Designing a minibinder against the ribonuclease VapC

The target is the bacterial ribonuclease VapC: MALRLSLDTSFLIDLQRERLKSERDGPAHRFLRRHADAELFLSTVALGEFAEGFADTEDAIVRAVREQHTLVAIDEATALTYAGILRRLRRSGRLIGTNDLWIGVSSLTHGLAVVTANPEHFRRIDGLHVIAHREQGP

The starting minibinder is: MSEEERARKEAAKEEALAALREFVEENGIDDPVEYEAAKAYIEAHDRPGERFLLAILLPDFFKDPDLFDELMREVDKILGV

A model of the two together, with the target as the first chain:
């Protein structure tokens, strides 16, 4: 069964850095080759974070990212789930970055596994399937 | 994937490959690296992870970015991307 993956901003940044350095066997490249048939999703929050690093959102790389993923917007269920999770994290002193929380909750409410270089904070979101692409074994 | 869906994807690949051949002839593209990269992207239509990896690499292979943009718009339209 093909995985349904939500690619976090940190994954996209790793992939771009590997591309710019011609490191075609880096962890992000290897991950996509290992999961060649995975269905790809991208939070619009992650898209905005990634695209901000480019001078022009019509850049070919930004366009490829936009076009190769099913975009996931923040819907009502995600917004309400976010509010509940944020309240719990605040009360327990375990806050995570705002954009990471949006990306993680969007992934959770859509049944997606989040792929990230920074799994620690995403794992604070109960029920979220988190994949750390840098830590994939042999 | 259903038999019908598989057949649709194969038909889309064949249509996109034909469009690529026409585009190459029309625009005088004589670089085999550009052609083979675009072909590989089309052939990965049913493997979204591989296709994304190729899509990120394609801009590095094309000398003319406007020509690349035109080709990709046509190919992606045929493939339903």
């Amino acid at each position: 069964m093909a995985l349904r993956l939500s690619l976090d901003t940190s994954f996209l940044i790793d992939l771009q850095r590997e591309r710019l350095k011609s490191e075609r066997d880096g962890p992000a490249h290897r991950f996509l080759r290992r999961h060649a048939d995975a269905e790809l999703f991208l939070s619009t929050v992650a898209l905005g974070e990634f695209a901000e690093g480019f001078a022009d959102t019509e850049d070919a790389i930004v366009r490829a990212v936009r076009e190769q993923h099913t975009l996931v917007a923040i819907d009502e269920a995600t917004a309400l789930t976010y509010a509940g999770i944020l309240r719990r994290l605040r009360r327990s002193g375990r806050l995570i970055g705002t954009n990471d929380l949006w990306i993680g909750v969007s992934s959770l409410t859509h049944g997606l596994a989040v792929v990230t270089a920074n799994p620690e904070h995403f794992r604070r979101i109960d029920g979220l399937h988190v994949i750390a692409h840098r830590e994939q074994g042999p | 994937m259903s038999e019908e869906e598989r057949a649709r994807k194969e038909a889309a690949k064949e249509e996109a490959l034909a469009a690529l051949r026409e585009f190459v002839e029309e625009n005088g593209i004589d670089d085999p690296v550009e052609y083979e990269a675009a072909k590989a992207y089309i052939e990965a239509h049913d493997r979204p992870g591989e296709r994304f990896l190729l899509a990120i690499l394609l801009p590095d292979f094309f000398k003319d970015p406007d020509l690349f943009d035109e080709l990709m718009r046509e190919v992606d339209k045929i493939l339903g991307v």

All structures and binding effects described here are computed, and none has been measured.

Q: Is the binder's Leu57His variant predicted to bind less well than the starting design?

A: No, it should bind better. Leu57, in the binder's third helix, rests against target Arg24. Histidine lies against target Arg19 and hydrogen-bonds to target His29, so a polar side chain seems to suit this polar patch. The variant becomes the current lead.

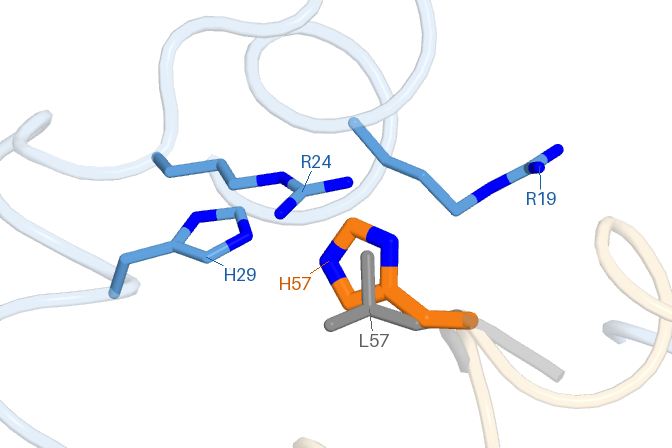
Leu57His, with the old side chain in gray, the new one in orange, and target Arg19, Arg24 and His29 in blue. The close-ups each come from a single predicted structure, whose polar contacts are dashed; the text counts only contacts that most of the models share.

Q: What is the predicted consequence of Phe52Met with Asp69Met for target engagement?

A: Probably weaker engagement, so neither is kept. Phe52, also in the third helix, fills a largely hydrophobic target pocket formed by Leu7, Leu12, Leu15, Leu32, Leu40, Val65, Gln68 and His69. Methionine misses Leu7, Leu12 and Leu15. In the binder's fourth helix, Asp69Met trades a salt bridge with target Arg63 for simple packing. Either loss could be responsible.

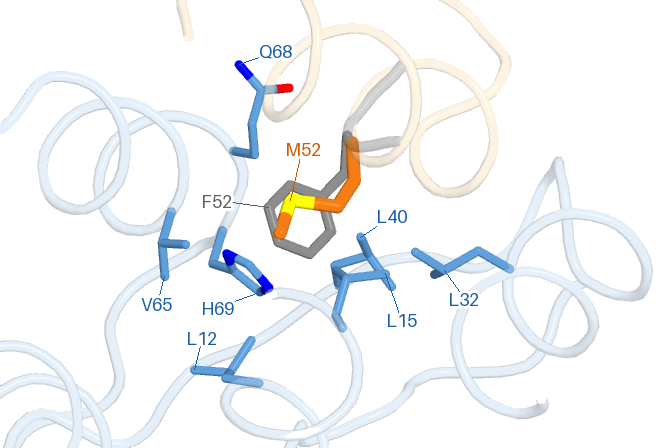
Phe52Met amid target Leu12, Leu15, Leu32, Leu40, Val65, Gln68 and His69.

Q: Does the Phe52His variant retain less predicted affinity than the current lead?

A: Yes, far less, and it is dropped. Histidine still touches target Leu15, Leu32, Leu40 and Gln68, but loses Leu7, Leu12, Val65 and His69. Its smaller, polar ring probably underfills the pocket and is costly to bury among leucines.

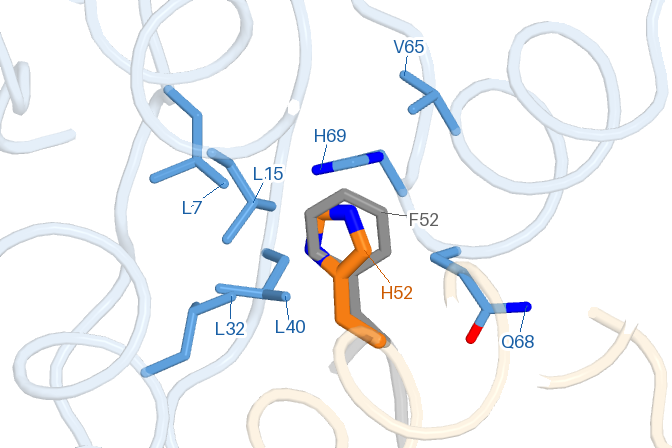
Phe52His with target Leu7, Leu15, Leu32, Leu40, Val65, Gln68 and His69.

Q: Is modelled binding diminished in the Asp76Asn variant?

A: No, it is enhanced. Asp76, in the binder's fourth helix, puts a negative charge close to target Glu67. Asparagine is nearly the same shape, but neutral and able to donate a hydrogen bond. A likely repulsion gives way to a bond with Glu67, and the current lead now carries His57 and Asn76.

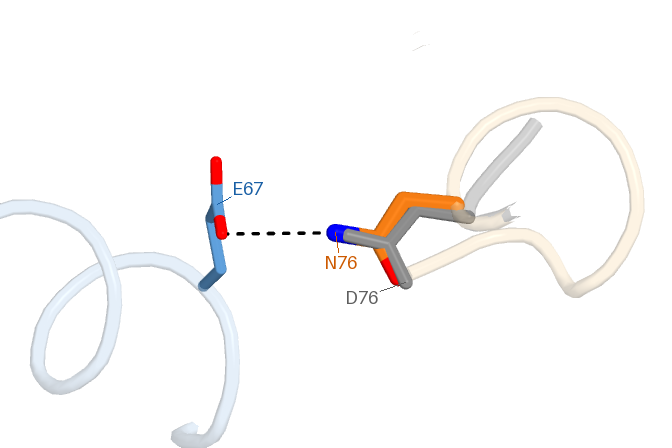
Asp76Asn beside target Glu67.

Q: Would the Tyr41Arg variant be expected to bind less well than the current lead?

A: Yes, much less well. From the binder's second helix, Tyr41 both leans on target Gln68 and hydrogen-bonds to it. Arginine only grazes Gln68, and the bond from binder Asn76 to target Glu67 also disappears. A flexible chain apparently cannot replace a rigid ring that holds its hydroxyl in position. Tyrosine stays.

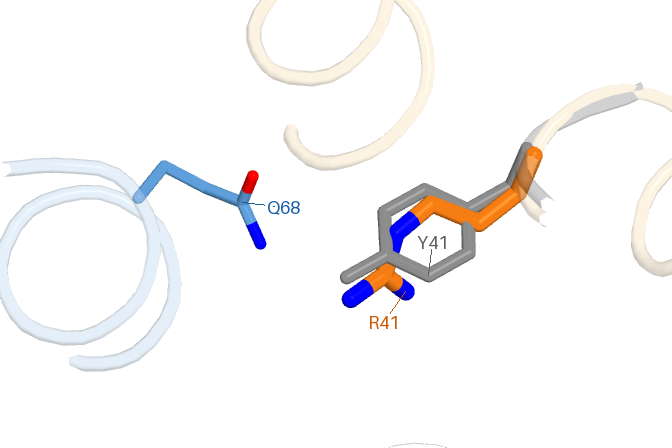
Tyr41Arg beside target Gln68.

Q: How are Gly49Val and Val81Arg together predicted to affect engagement?

A: They probably weaken it, and both are discarded. Gly49, near the start of the binder's third helix, makes a backbone hydrogen bond with target Ala36. Valine adds packing against target Leu32, Ala36, Ala38 and Leu40, but that bond goes, as does the one from binder Glu50. Binder Pro48 also leaves target Asp37 and Ala38, suggesting that valine wedges the backbones apart.

At the binder's tail, Val81 rests on target Glu67, whereas arginine merely brushes Glu67 and Gln68 and forms no salt bridge. The two effects cannot be separated.

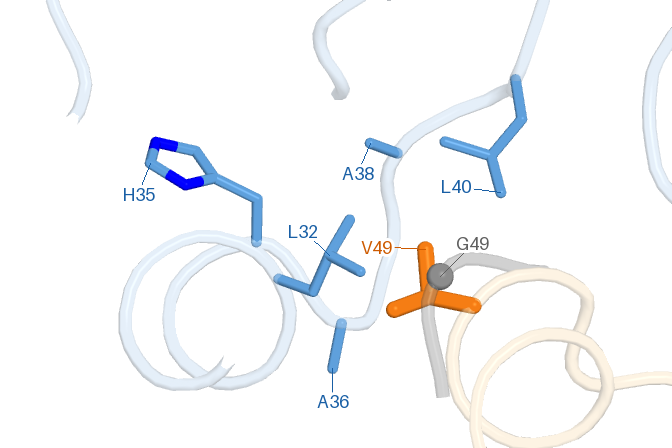
Gly49Val with target Leu32, His35, Ala36, Ala38 and Leu40.

Q: Does the variant with Gly49Ala and Leu54His retain less computed affinity?

A: No, it holds more. Alanine touches target Leu32, Ala36 and Leu40 while preserving the backbone bond to Ala36, and binder Arg47 settles against Ala36 too. A methyl group seems small enough to fill the gap without crowding it. Binder position 54 makes no lasting target contact as leucine or histidine, so alanine is the likelier contributor, though it is not tested alone. Both substitutions join the current lead.

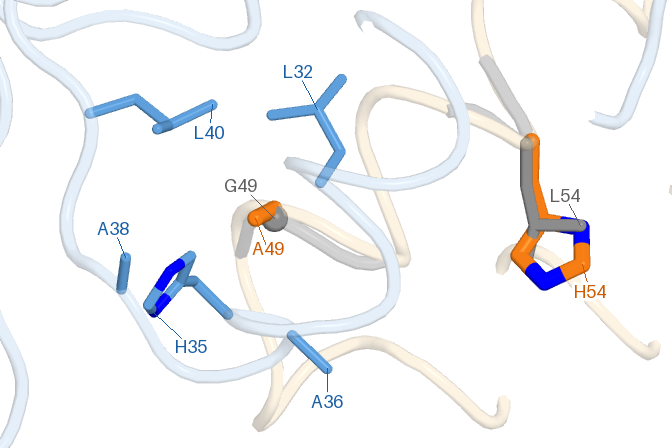
Gly49Ala and Leu54His, shown with target Leu32, His35, Ala36, Ala38 and Leu40.

Q: Is predicted binding diminished in the Ile56Phe variant?

A: No, it is about the same. Ile56, in the binder's third helix, sits against target Leu15 and Arg19. Phenylalanine extends to target Gln16, Phe50, Ile61 and Val65 as well, but binder Ala49 loses target Leu32 and binder Phe52 loses target Leu7. The gains and losses may cancel, and the current lead keeps isoleucine.

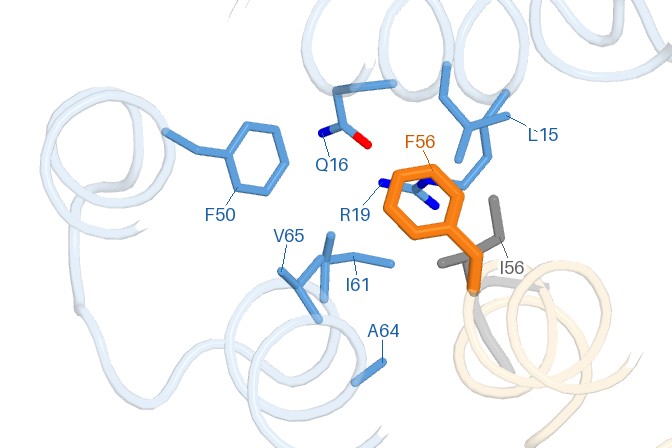
Ile56Phe with target Leu15, Gln16, Arg19, Phe50, Ile61, Ala64 and Val65.

Q: Would a variant with Ala49Asp and Pro59Ser be expected to bind less well?

A: Yes, far less well, and neither is adopted. No reliable bound arrangement emerges, so the new contacts are unknown. Aspartate would bring a charge into the tight space where Ala49 meets target Leu32 and Leu40, while serine removes the proline ring that rests on target Ala60. Burying the charge is a plausible cause, but either substitution may matter.

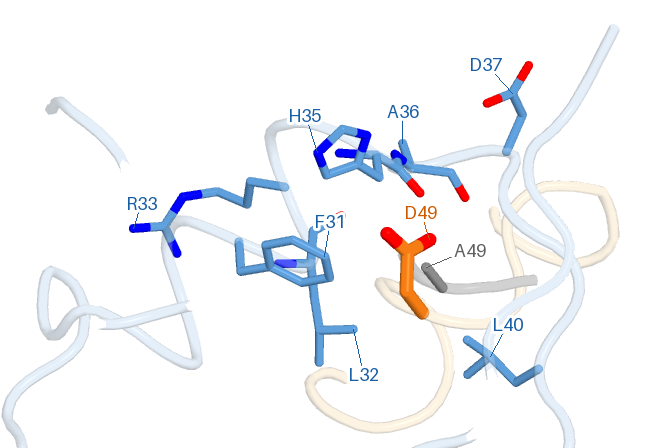
Ala49Asp laid onto the earlier design's pose, with target Phe31, Leu32, Arg33, His35, Ala36, Asp37 and Leu40.

Q: What does the prediction say about engagement after Phe52Arg?

A: It is probably much weaker, so Phe52 remains. Arginine keeps target Leu32, Leu40, Gln68 and His69 but loses Leu7, Leu12, Leu15 and Val65, and binder Pro59 comes away from target Ala60. As with histidine, a polar group appears poorly suited to this greasy pocket.

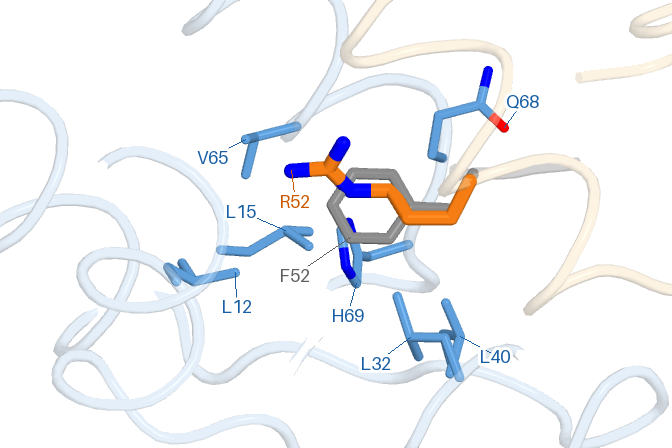
Phe52Arg amid target Leu12, Leu15, Leu32, Leu40, Val65, Gln68 and His69.

Q: Does the variant with Pro48Ser and Pro59Ala retain less modelled affinity?

A: Yes, it retains less, and both prolines stay. They flank the binder's main contact stretch, Pro48 against target Asp37 and Ala38, and Pro59 against target Ala60. Their smaller replacements only skim the target, and binder Phe52 and His57 lose target Leu7 and Arg19, respectively, despite some new packing nearby. The prolines may offer both fit and backbone rigidity, though their shares are unresolved.

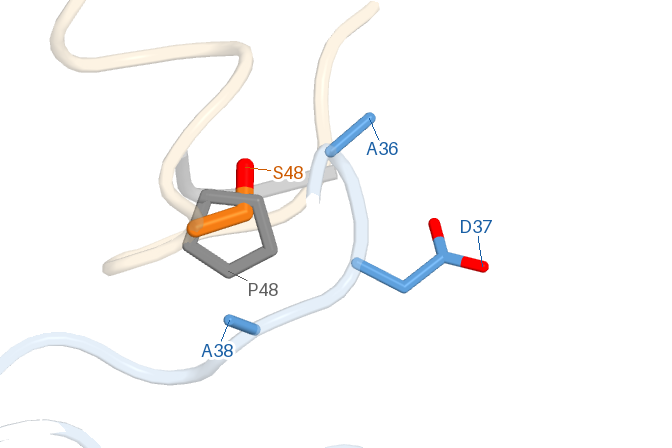
Pro48Ser beside target Ala36, Asp37 and Ala38.

Q: Is computed binding diminished with Arg51Gly and Phe61Glu?

A: Yes, greatly, and no trustworthy bound structure is found. Glycine removes the binder side chain at position 51 that hydrogen-bonds to target Gln68, and may loosen the third helix. Binder Phe61 has no persistent target contact, but a charge there could disturb the binder's own packing. These explanations are tentative, and the current lead is unchanged.

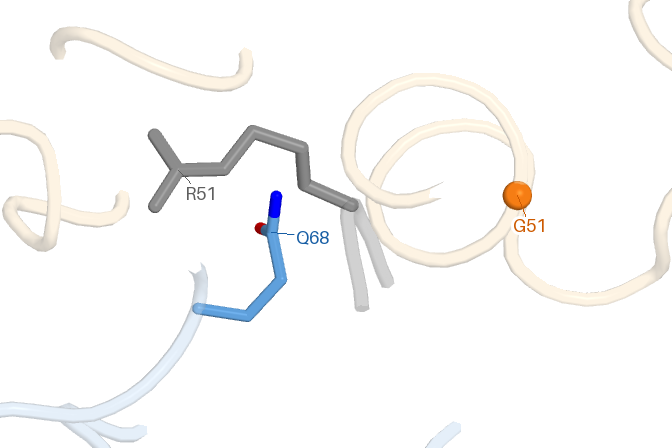
Arg51Gly laid onto the earlier design's pose, beside target Gln68.

Q: Is the Tyr41Val variant predicted to bind less well than the current lead?

A: Yes, by a wide margin. Valine is short and has no hydroxyl, and it loses both the packing and the hydrogen bond with target Gln68. New contacts elsewhere, including binder Arg51 against Gln68, do not appear to compensate. With the arginine result, this suggests that the site needs tyrosine's particular reach and shape, so Tyr41 is retained.

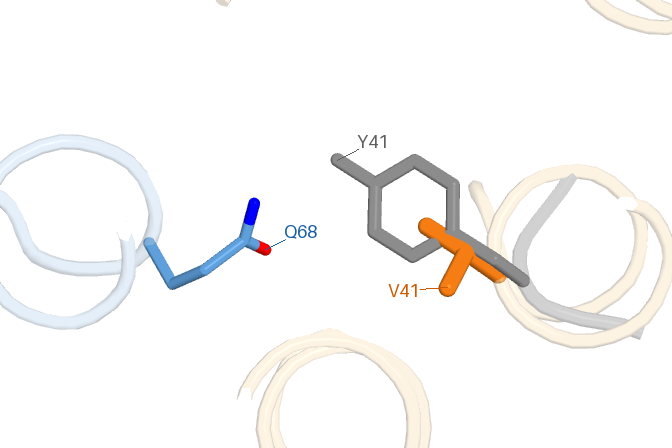
Tyr41Val beside target Gln68.

Q: What consequence is expected from His57Asn for target engagement?

A: Probably little change. In the current lead, binder His57 lies against target Arg19 and Arg24 and hydrogen-bonds to Arg24 and His29. Asparagine gives up Arg19 but preserves both bonds, which suggests that hydrogen bonding matters more here than the ring. With no clear gain, histidine stays.

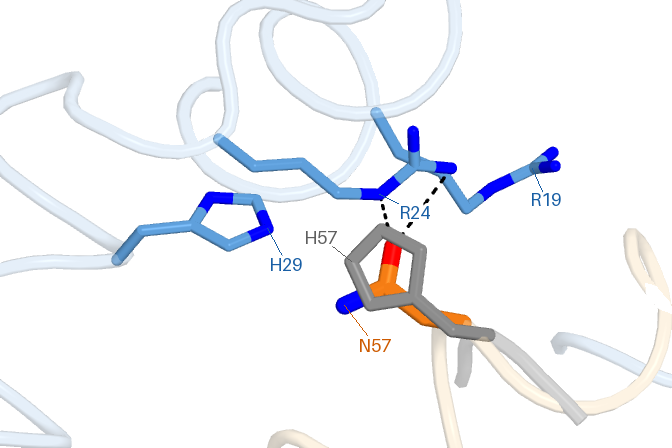
His57Asn with target Arg19, Arg24 and His29.

Q: Does the Phe52Ile variant retain less predicted affinity?

A: Yes, it retains less and is set aside. Isoleucine reaches only target Leu32, Leu40 and Gln68. It fares less badly than histidine or arginine, as expected for a nonpolar residue in this pocket, but seems too short to fill the space that phenylalanine occupies.

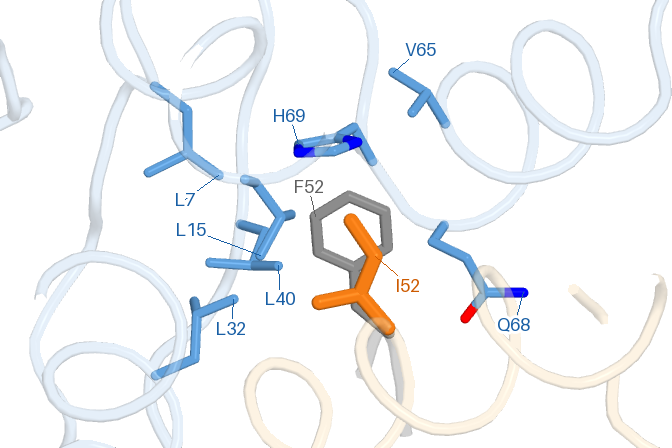
Phe52Ile with target Leu7, Leu15, Leu32, Leu40, Val65, Gln68 and His69.

Q: Is modelled binding diminished with Pro48Leu and Phe61Tyr?

A: Yes, sharply, and the binder cannot be placed on the target with confidence. Leucine replaces the compact ring that fits against target Asp37 and Ala38, while tyrosine adds a hydroxyl at a binder position with no regular target contact. The contacts cannot tell us which is to blame, and neither is carried forward.

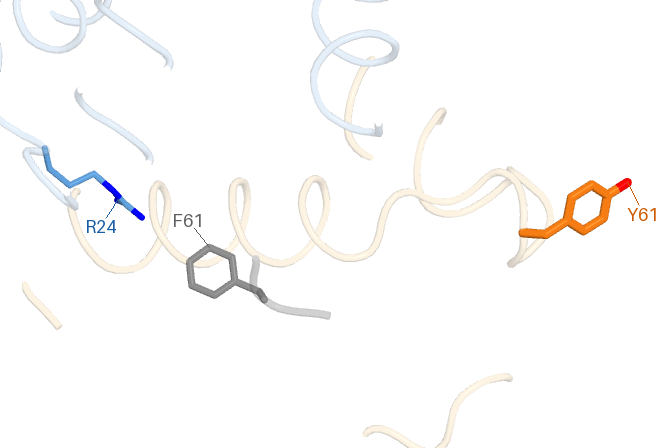
Phe61Tyr laid onto the earlier design's pose, near target Arg24.

Q: Would the Val81Ala variant be expected to bind less well?

A: Yes, less well. The binder's last residue packs against target Glu67 as valine, but hardly reaches it as alanine. Even at the end of the chain, that nonpolar contact seems useful, and Val81 stays.

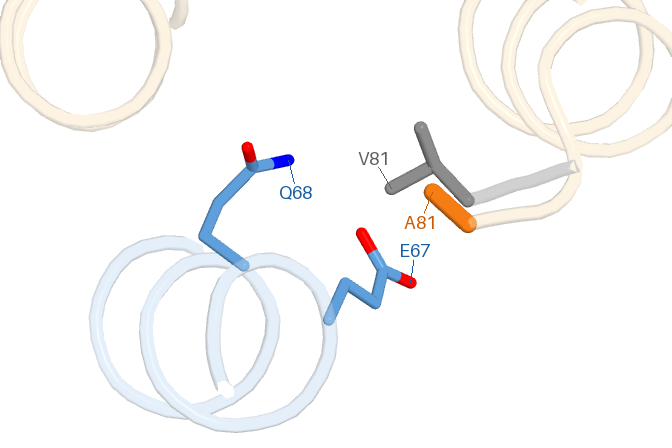
Val81Ala with target Glu67 and Gln68.

Q: What is the predicted consequence of Asn76Asp for engagement?

A: Probably weaker engagement. Restoring the binder's original aspartate removes the hydrogen bond to target Glu67 and brings like charges together again. The comparison thus favors asparagine in both directions, and it is kept.

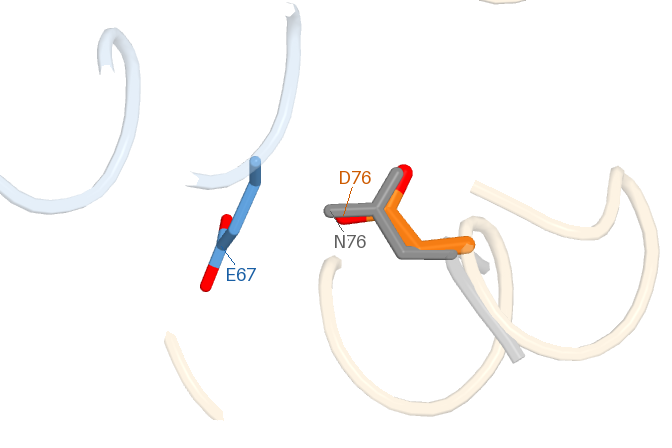
Asn76Asp beside target Glu67.

The best design overall carries Gly49Ala, Leu54His, Leu57His and Asp76Asn. It is predicted to bind far better than the start, with a confidently modelled interface.

Its sequence is: MSEEERARKEAAKEEALAALREFVEENGIDDPVEYEAAKAYIEAHDRPAERFLHAIHLPDFFKDPDLFDELMREVNKILGV

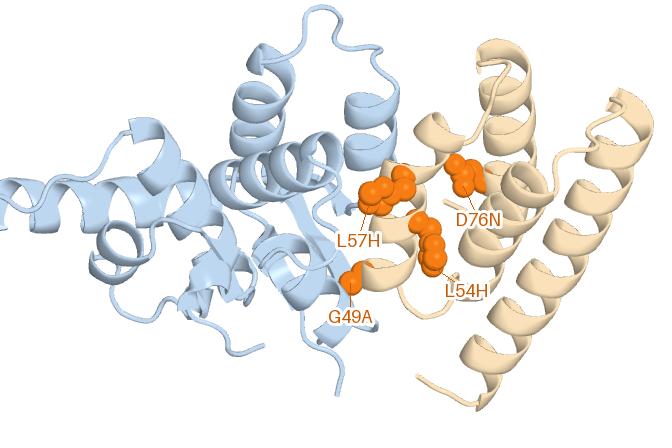
The final complex, with the target in pale blue, the binder in pale orange and the side chains that differ from the start as orange spheres.

For this target, the predictions favor a large nonpolar ring at binder position 52, filling the leucine-rich pocket, and tyrosine at 41, bonding to target Gln68. Shorter or more polar residues at 52, and arginine or valine at 41, are best avoided. Around these anchors, they favor a hydrogen-bonding histidine or asparagine at 57 facing target Arg24 and His29, and a neutral donor at 76 with valine at 81 facing target Glu67, where a nearby negative charge is unfavorable. Position 56 accepts isoleucine or phenylalanine, with no expected gain from the extra bulk.

The evidence from paired substitutions is less certain. It favors a small, uncharged residue at binder position 49 that lets the backbone bond to target Ala36, and keeping binder Pro48, Arg51, Pro59, Phe61 and Asp69, the last paired with target Arg63.